Editing a nanobody against a bacterial TfoX N-terminal domain-containing protein

Our target is a bacterial TfoX N-terminal domain-containing protein: MFGGVGLYRGDLFFAIVARDVLYLKVDDETRGSFERIGSRPFRPYPDRPGSMQYYDVPLAVLEDADDLLRRARGAVAAAQRGGEKKSTRRRR

We start from this nanobody, numbered sequentially along its chain: QVQLQESGGGLVQAGGSLRLSCAASGSNISDNMVGWYRQAPGKQREFVAISLESGSIYAGSVKGRFTISRDNAKNTVYLQMNSLEPEDTAVYYCNVLTEEGAYWGQGTQVTVSA

The predicted pose of the binder on its target:
Amino acid sequence: MFGGVGLYRGDLFFAIVARDVLYLKVDDETRGSFERIGSRPFRPYPDRPGSMQYYDVPLAVLEDADDLLRRARGAVAAAQRGGEKKSTRRRR
Amino acid sequence: QVQLQESGGGLVQAGGSLRLSCAASGSNISDNMVGWYRQAPGKQREFVAISLESGSIYAGSVKGRFTISRDNAKNTVYLQMNSLEPEDTAVYYCNVLTEEGAYWGQGTQVTVSA
């Protein structure tokens, strides 16, 4: 898998950890709140065009556990709205 | 409803090690984000580490020295702290982020003397 590890709530793929960074699933309802704090989308192949709708979580959010919880709930909700299926994770 | 109990704090000389434990009840940590935060006197609480289902994230100041881990069978989260420095002196809090809310332990004091 694209150099990172997927995180699930049940069958809902809602987050990625890659290169020591946490990314949370967004959709049209939630993307703006990440863009406003300067978060950028995950690029699975940095030397190629393309990105996934998972946005980085900056230190300011990690340090605010209530905000982190709120954003993590939003990621699960975004995954539910999209009907995103569980992908085969890279176990190695 | 969710209760967290930290232990393992104490006084240690610089360069030493401590292992903190956080026993959870009322919620299963296997499905939740769990973490450690710390607060030194007169400072804002700061992030130390978060354990995720299949990965961990650390504050830059502790990366390489601290390790978060969990034992889902014992519903317990750990923070192994090595190469301690006086700047690590703080009250250390564990927390669990659940669907019902964020829950915190009471804190355990870590004091690192020069």

All structures and changes in binding here come from computer prediction, not laboratory measurement.

Let's begin with I50L, in the binder's CDR2, where the isoleucine only grazes target L68. Predicted affinity is higher than for the starting sequence. The leucine now rests against L68, on a target helix. The two side chains are the same size, so shape is the likely reason: leucine branches farther from the backbone. We keep I50L, and this becomes our template, the best design so far, on which new edits are made.

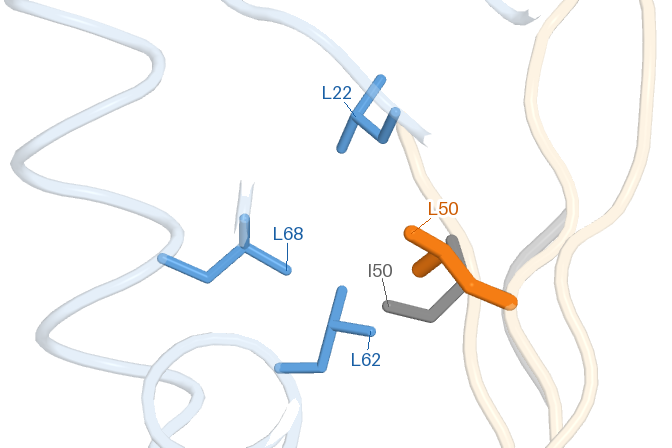
Here is I50L, with the old side chain gray, the new one orange, and target L22, L62 and L68 blue. Dashes in these pictures mark polar contacts in a single prediction; the text goes by what most predictions agree on, which may be fewer bonds.

Next comes L52I+E53D+L97F. In CDR2, L52 touches target L7, V17 and L22, and E53 touches L7; in CDR3, L97 lies against target L68 and L69. Versus the template, this design is probably the stronger binder, the prediction says. I52 trades target V17 for F14, D53 adds a hydrogen bond to the backbone of target Y8, and F97 adds target A65. Fuller coverage of the hydrophobic strands and helix may explain it, though we can't credit one edit. All three carry forward.

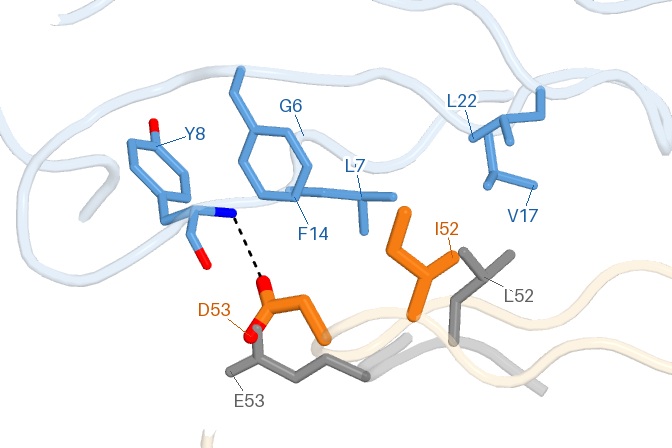
L52I and E53D appear beside target L7, Y8, F14, V17 and L22.

Now take G55A+G101P. Binder G55 is only just in reach of target L7 and V17, as G101 is of target L69 and R73. The pair is predicted to be affinity-enhancing. The A55 methyl settles onto target L7 and V17. P101 merely brushes target D66, but binder E100 gains a salt bridge to target R70, while binder E99 loses its backbone hydrogen bond to target R73. Perhaps alanine fills a small gap while proline reshapes CDR3. Both join the template.

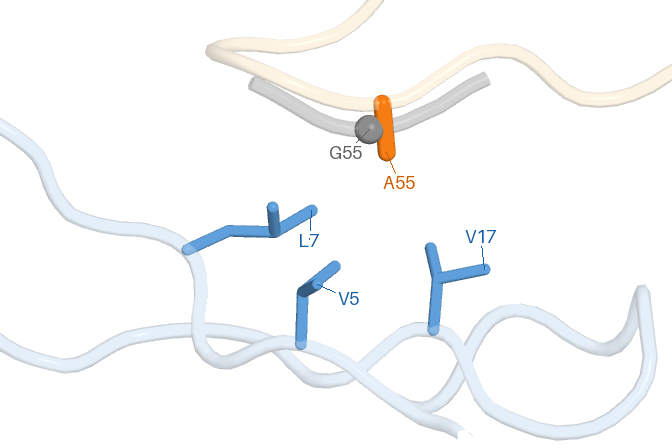
G55A is shown with target V5, L7 and V17.

What about N95K? This CDR3 asparagine hardly meets target A65. Carrying N95K, the binder is expected to bind like the template. The lysine does lie against A65, but an alanine offers its charge no partner, which may be why little changes. The template stays.

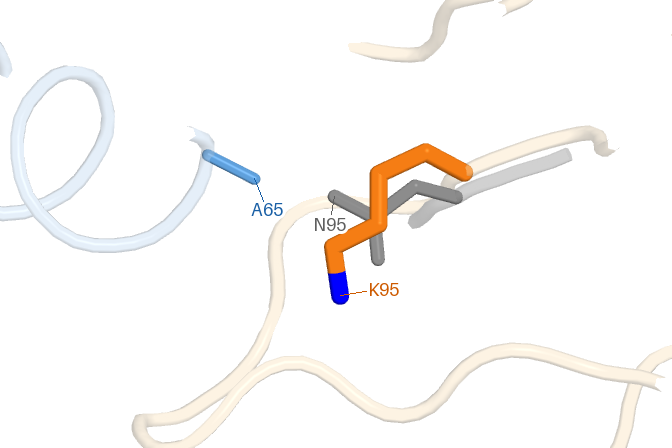
N95K is shown next to target A65.

We turn to T98S, where the binder's threonine makes a backbone hydrogen bond to target R73. The edit likely makes modelled binding neither tighter nor looser. Serine keeps that bond, which presumably has no need of threonine's methyl group. We stay with threonine.

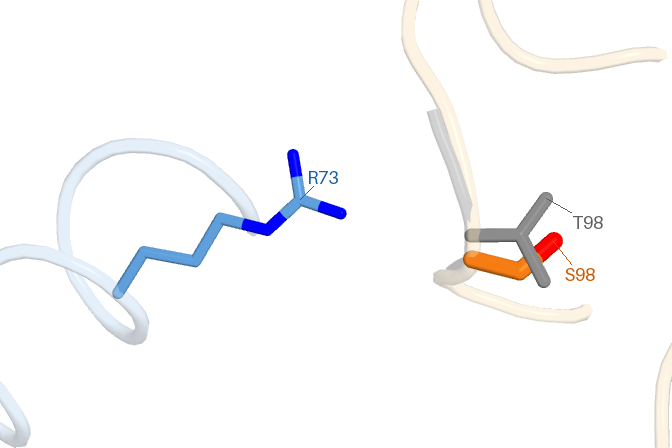
T98S appears alongside target R73.

Consider L50I+E99Y+P101L. Binder L50 rests on target L68, E99 skims target D66, L69 and R73, and P101 skims D66. Computed affinity is lower than the template's. Y99 reaches target R9, F14 and V76 and makes a backbone hydrogen bond to R73, but I50 draws back from target L68, and L101 scarcely meets target L69. Binder M33 and I52 also lose packing. Undoing the helpful I50L plausibly contributes, and we keep none of these edits.

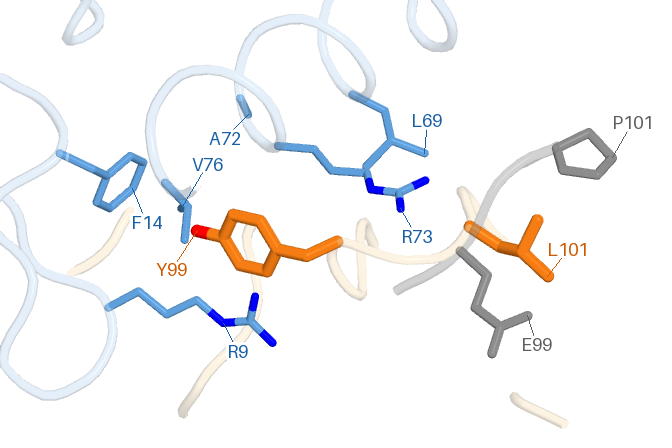
E99Y and P101L appear near target R9, F14, L69, R73 and V76, with the old binder laid onto the new pose.

Our next design is D53G+A55G+F97L. On the target, D53 holds L7 and the Y8 backbone, A55 covers L7 and V17, and F97 covers A65, L68 and L69. This is predicted to be a weaker binder than the template. G53 has no stable contact and G55 only faint ones, while L97 keeps the same partners. Two glycines may strip packing and loosen CDR2, although the smaller residue at 97 could matter too. We set it aside.

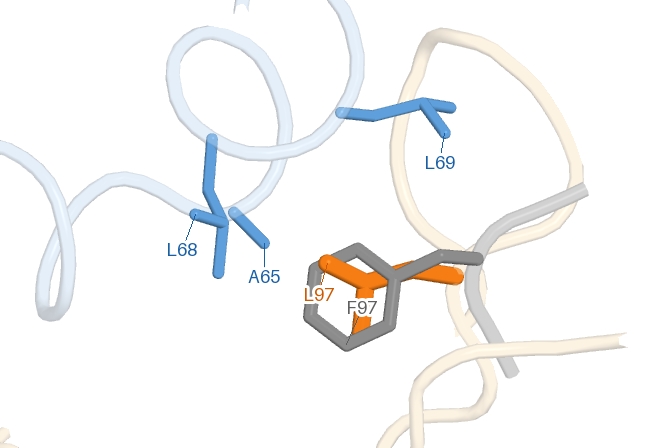
F97L is drawn with target A65, L68 and L69.

Now look at L50I+F97L. Both old binder residues press on target L68, and F97 also on A65 and L69. The prediction marks this pair as affinity-lowering. I50 only grazes target L62 and L68, L97 retains its partners, and binder I52 loses target L22. The fit around target L68 probably becomes less snug, so the template stands.

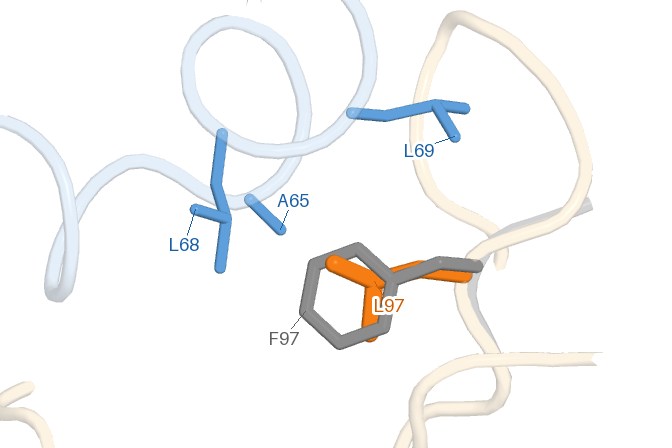
This view shows F97L facing target A65, L68 and L69.

Then we have L50F+I57M+A102Y. Binder L50 touches target L68, I57 lies across target V17, D20 and L22, and A102 makes a backbone hydrogen bond to target D66. Carrying these edits, the binder is predicted to bind far worse than the template. It can't be placed reliably on the target, so we have no new contacts to explain why. Crowding by the added rings is one guess. The edits are dropped.

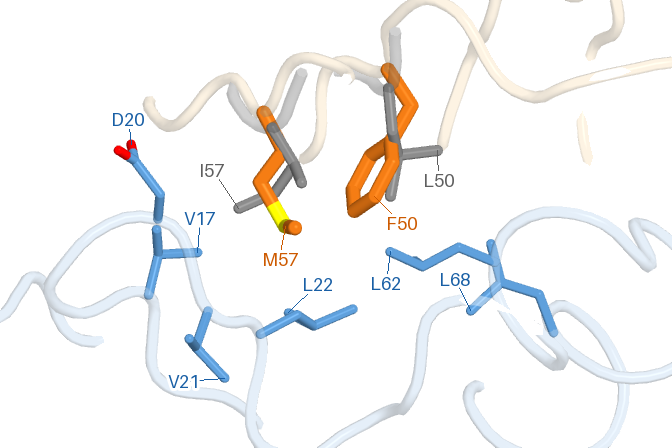
I57M and L50F are drawn with target V17, D20, L22, L62 and L68.

Let's try A55S, at the binder alanine resting on target L7 and V17. Relative to the template, computed binding is neither tighter nor looser. Serine touches the same pair, which suggests that a small side chain fits here even with a hydroxyl. Alanine remains.

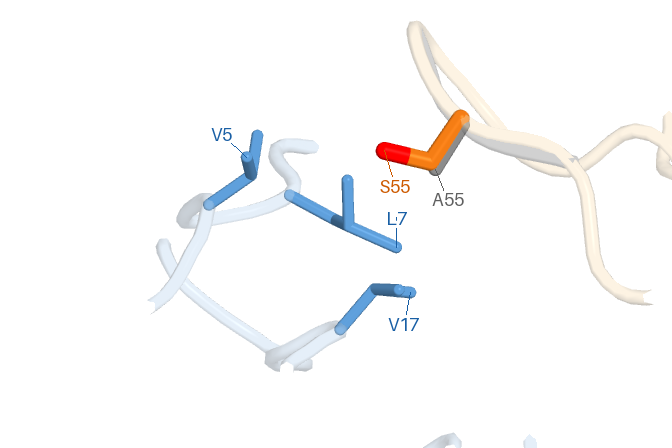
A55S appears among target V5, L7 and V17.

Next is I57V+F97M. Binder I57 spans target V17, D20 and L22, and F97 spans target A65, L68 and L69. Predicted affinity is similar to the template's. V57 keeps only target V17, and M97 keeps target L68 and L69. The contacts don't explain why these losses cost so little, though long, flexible methionine may be a reasonable substitute for the ring. The template is unchanged.

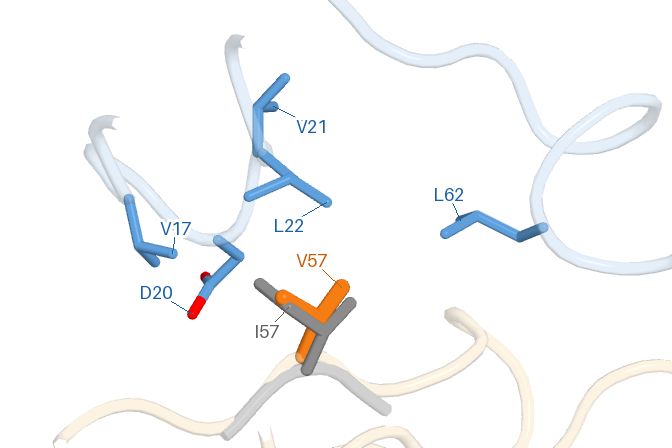
I57V is shown against target V17, D20, V21, L22 and L62.

With M33L+P101G we bring in CDR1. Binder M33 sits on target L69 and A72, while P101 lightly touches target D66. This design is expected to be a far weaker binder than the template. L33 makes only glancing contact with target F14 and A72. Binder E100 leaves target D66 and R70, while binder E99 gains a salt bridge to target R9 and a backbone hydrogen bond to R73. Lost methionine packing, a rearranged CDR3, or both could be responsible. We keep neither edit.

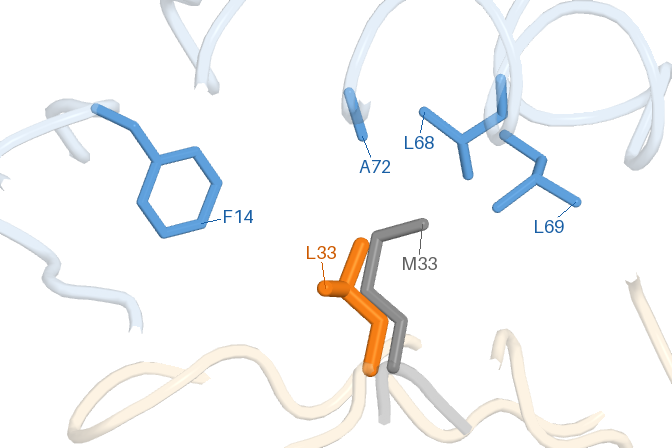
M33L appears with target F14, L68, L69 and A72.

Back in CDR2, we have D53T+S54T. Binder D53 touches target L7 and bonds to the Y8 backbone, while S54 skims target G6 and L7. The pair is modelled as affinity-preserving. T53 gives up the aspartate's contacts for target F14, and T54 stays at the margin. Either the new packing compensates or the hydrogen bond is worth little. Our template holds.

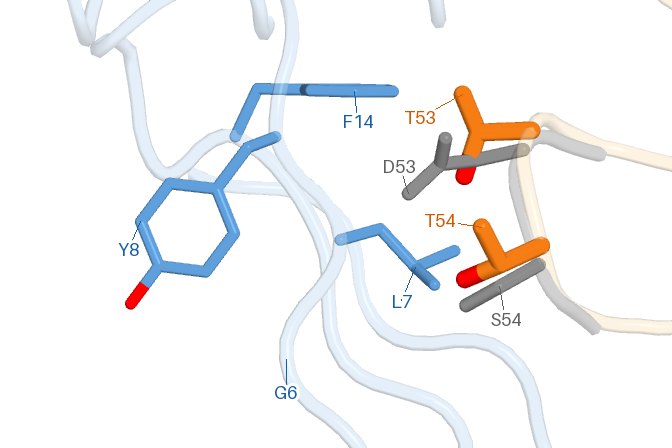
D53T and S54T are shown near target G6, L7, Y8 and F14.

And D53R? This reverses the charge of the binder residue touching target L7 and the Y8 backbone. Carrying it, the binder is predicted to bind like the template. Arginine keeps both interactions and adds target F14. Those partners are uncharged, which may be why either charge is acceptable. We retain aspartate.

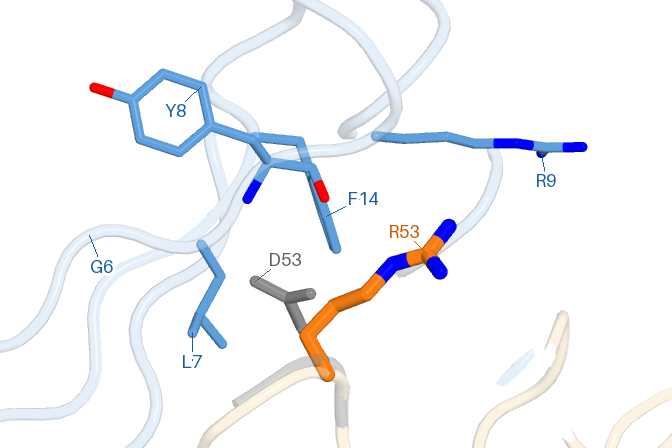
D53R is drawn beside target L7, Y8, R9 and F14.

Now consider L50N+I57V+E100R. Binder L50 covers target L68, and I57 covers target V17, D20 and L22. Binder E100 forms a salt bridge with target R70 while lying against the similarly charged D66. These edits likely make a looser binder, according to the prediction. N50 hardly reaches target L68, V57 keeps only target V17, and R100, though it touches target L69, brings positive charge near R70 and R73. A polar group on a hydrophobic patch and charge repulsion are both plausible costs. Nothing carries forward.

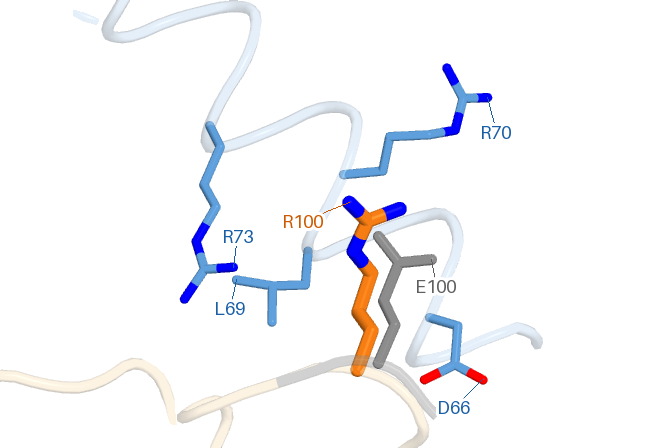
E100R appears among target D66, L69, R70 and R73.

Take I52P+A55Y+T98S. Binder I52 contacts target L7, F14 and L22, A55 contacts target L7 and V17, and T98 bonds through the backbone to target R73. Modelled affinity is lower than the template's. P52 keeps only target L7, Y55 shifts to target V5, and S98 preserves the bond. Since T98S alone changes little, suspicion falls on CDR2, where proline may remove packing and tyrosine may be too large. We discard this design.

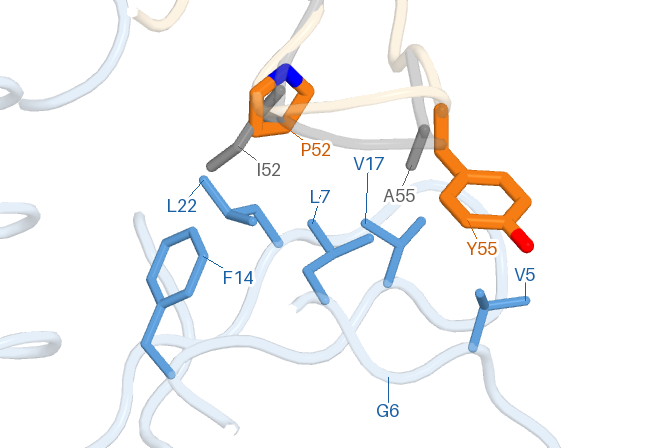
I52P and A55Y are shown with target V5, L7, F14, V17 and L22.

Here is S54N+T98S+E100M. Binder S54 brushes target G6 and L7, T98 has its backbone bond to target R73, and E100 lies on target D66 and pairs with R70. This is probably as good a binder as the template, going by the computation. N54 remains peripheral, S98 keeps the bond, and M100 lies along target D66, L69 and R70. So the salt bridge seems dispensable, perhaps because methionine adds packing and removes the repulsion from D66. The template remains.

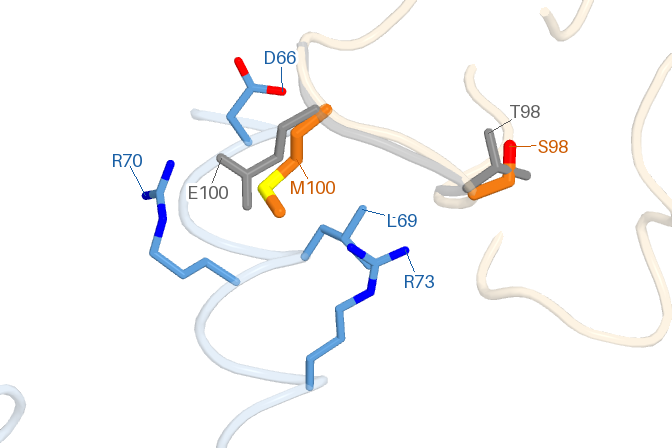
E100M and T98S appear beside target D66, L69, R70 and R73.

We move to E99Q, at a binder glutamate only loosely touching target D66, L69 and R73. The edit is predicted to be affinity-preserving. Glutamine has the same faint contacts, so the charge here appears to contribute little. We leave glutamate in place.

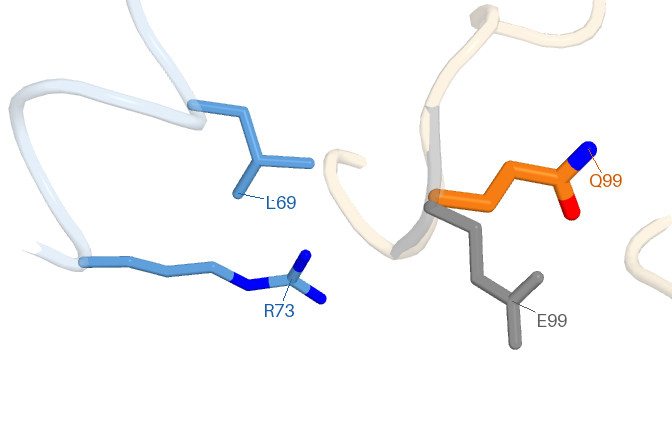
E99Q is drawn near target L69 and R73.

Now take L50I+I52L+F97L. Binder L50 meets target L68, I52 meets target L7, F14 and L22, and F97 meets target A65, L68 and L69. Carrying these edits, the binder is expected to bind far worse than the template. I50 nearly lets go of target L68, L52 loses target F14, and L97 loses target A65. The drop is larger than with L50I+F97L, which suggests that isoleucine at 52 matters, at least in this background. These edits are left behind.

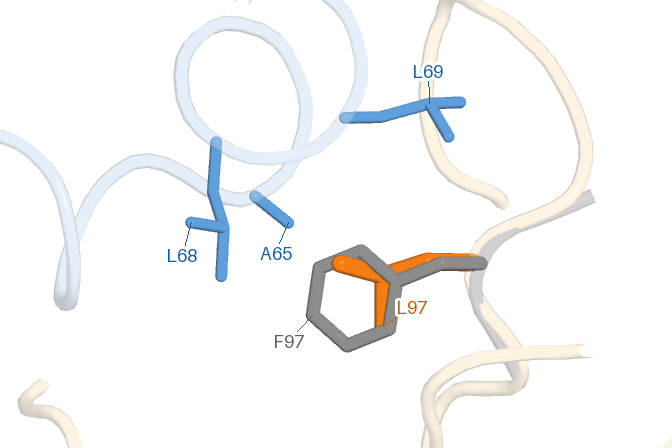
F97L is seen alongside target A65, L68 and L69.

So our best design overall is I50L+L52I+E53D+G55A+L97F+G101P, predicted to bind far better than the starting nanobody, with a confidently modelled interface.

Here is its sequence: QVQLQESGGGLVQAGGSLRLSCAASGSNISDNMVGWYRQAPGKQREFVALSIDSASIYAGSVKGRFTISRDNAKNTVYLQMNSLEPEDTAVYYCNVFTEEPAYWGQGTQVTVSA

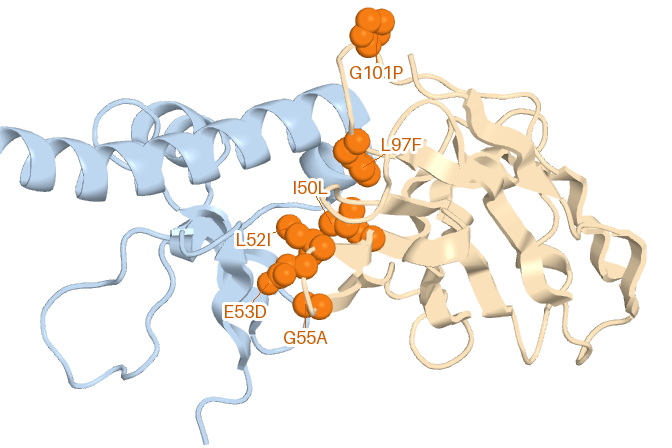
The whole final complex shows the target in pale blue, the binder in pale orange, and side chains that differ from the start as orange spheres.

What does this target want from a binder? The predictions favor well-fitted hydrophobic side chains on two surfaces. On the helical one, binder L50, F97 and M33 cover target A65, L68, L69 and A72. Leucine at 50 has the most direct support, and methionine seems acceptable at 97. On the strands, binder I52, A55 and I57 cover target L7, F14, V17 and L22, with isoleucine favored at 52, alanine or serine at 55, and isoleucine or valine at 57. Around them, the binder's framework supplies contacts that no edit tests: Y37 and F47 at target L62 and E63, W104 at target A65, and K63 in a salt bridge with target D20.

The predictions allow more freedom at binder positions 53, 54, 95, 98, 99 and 100, and they favor keeping P101, although its effect is never isolated. They disfavor isoleucine at 50. With less certainty, because the edits come in groups, they also argue against polar or aromatic residues at 50, leucine at 33, 52 or 97, proline at 52, glycine at 53 or 55, a bulky ring at 55, and a positive charge at 100 beside target R70 and R73.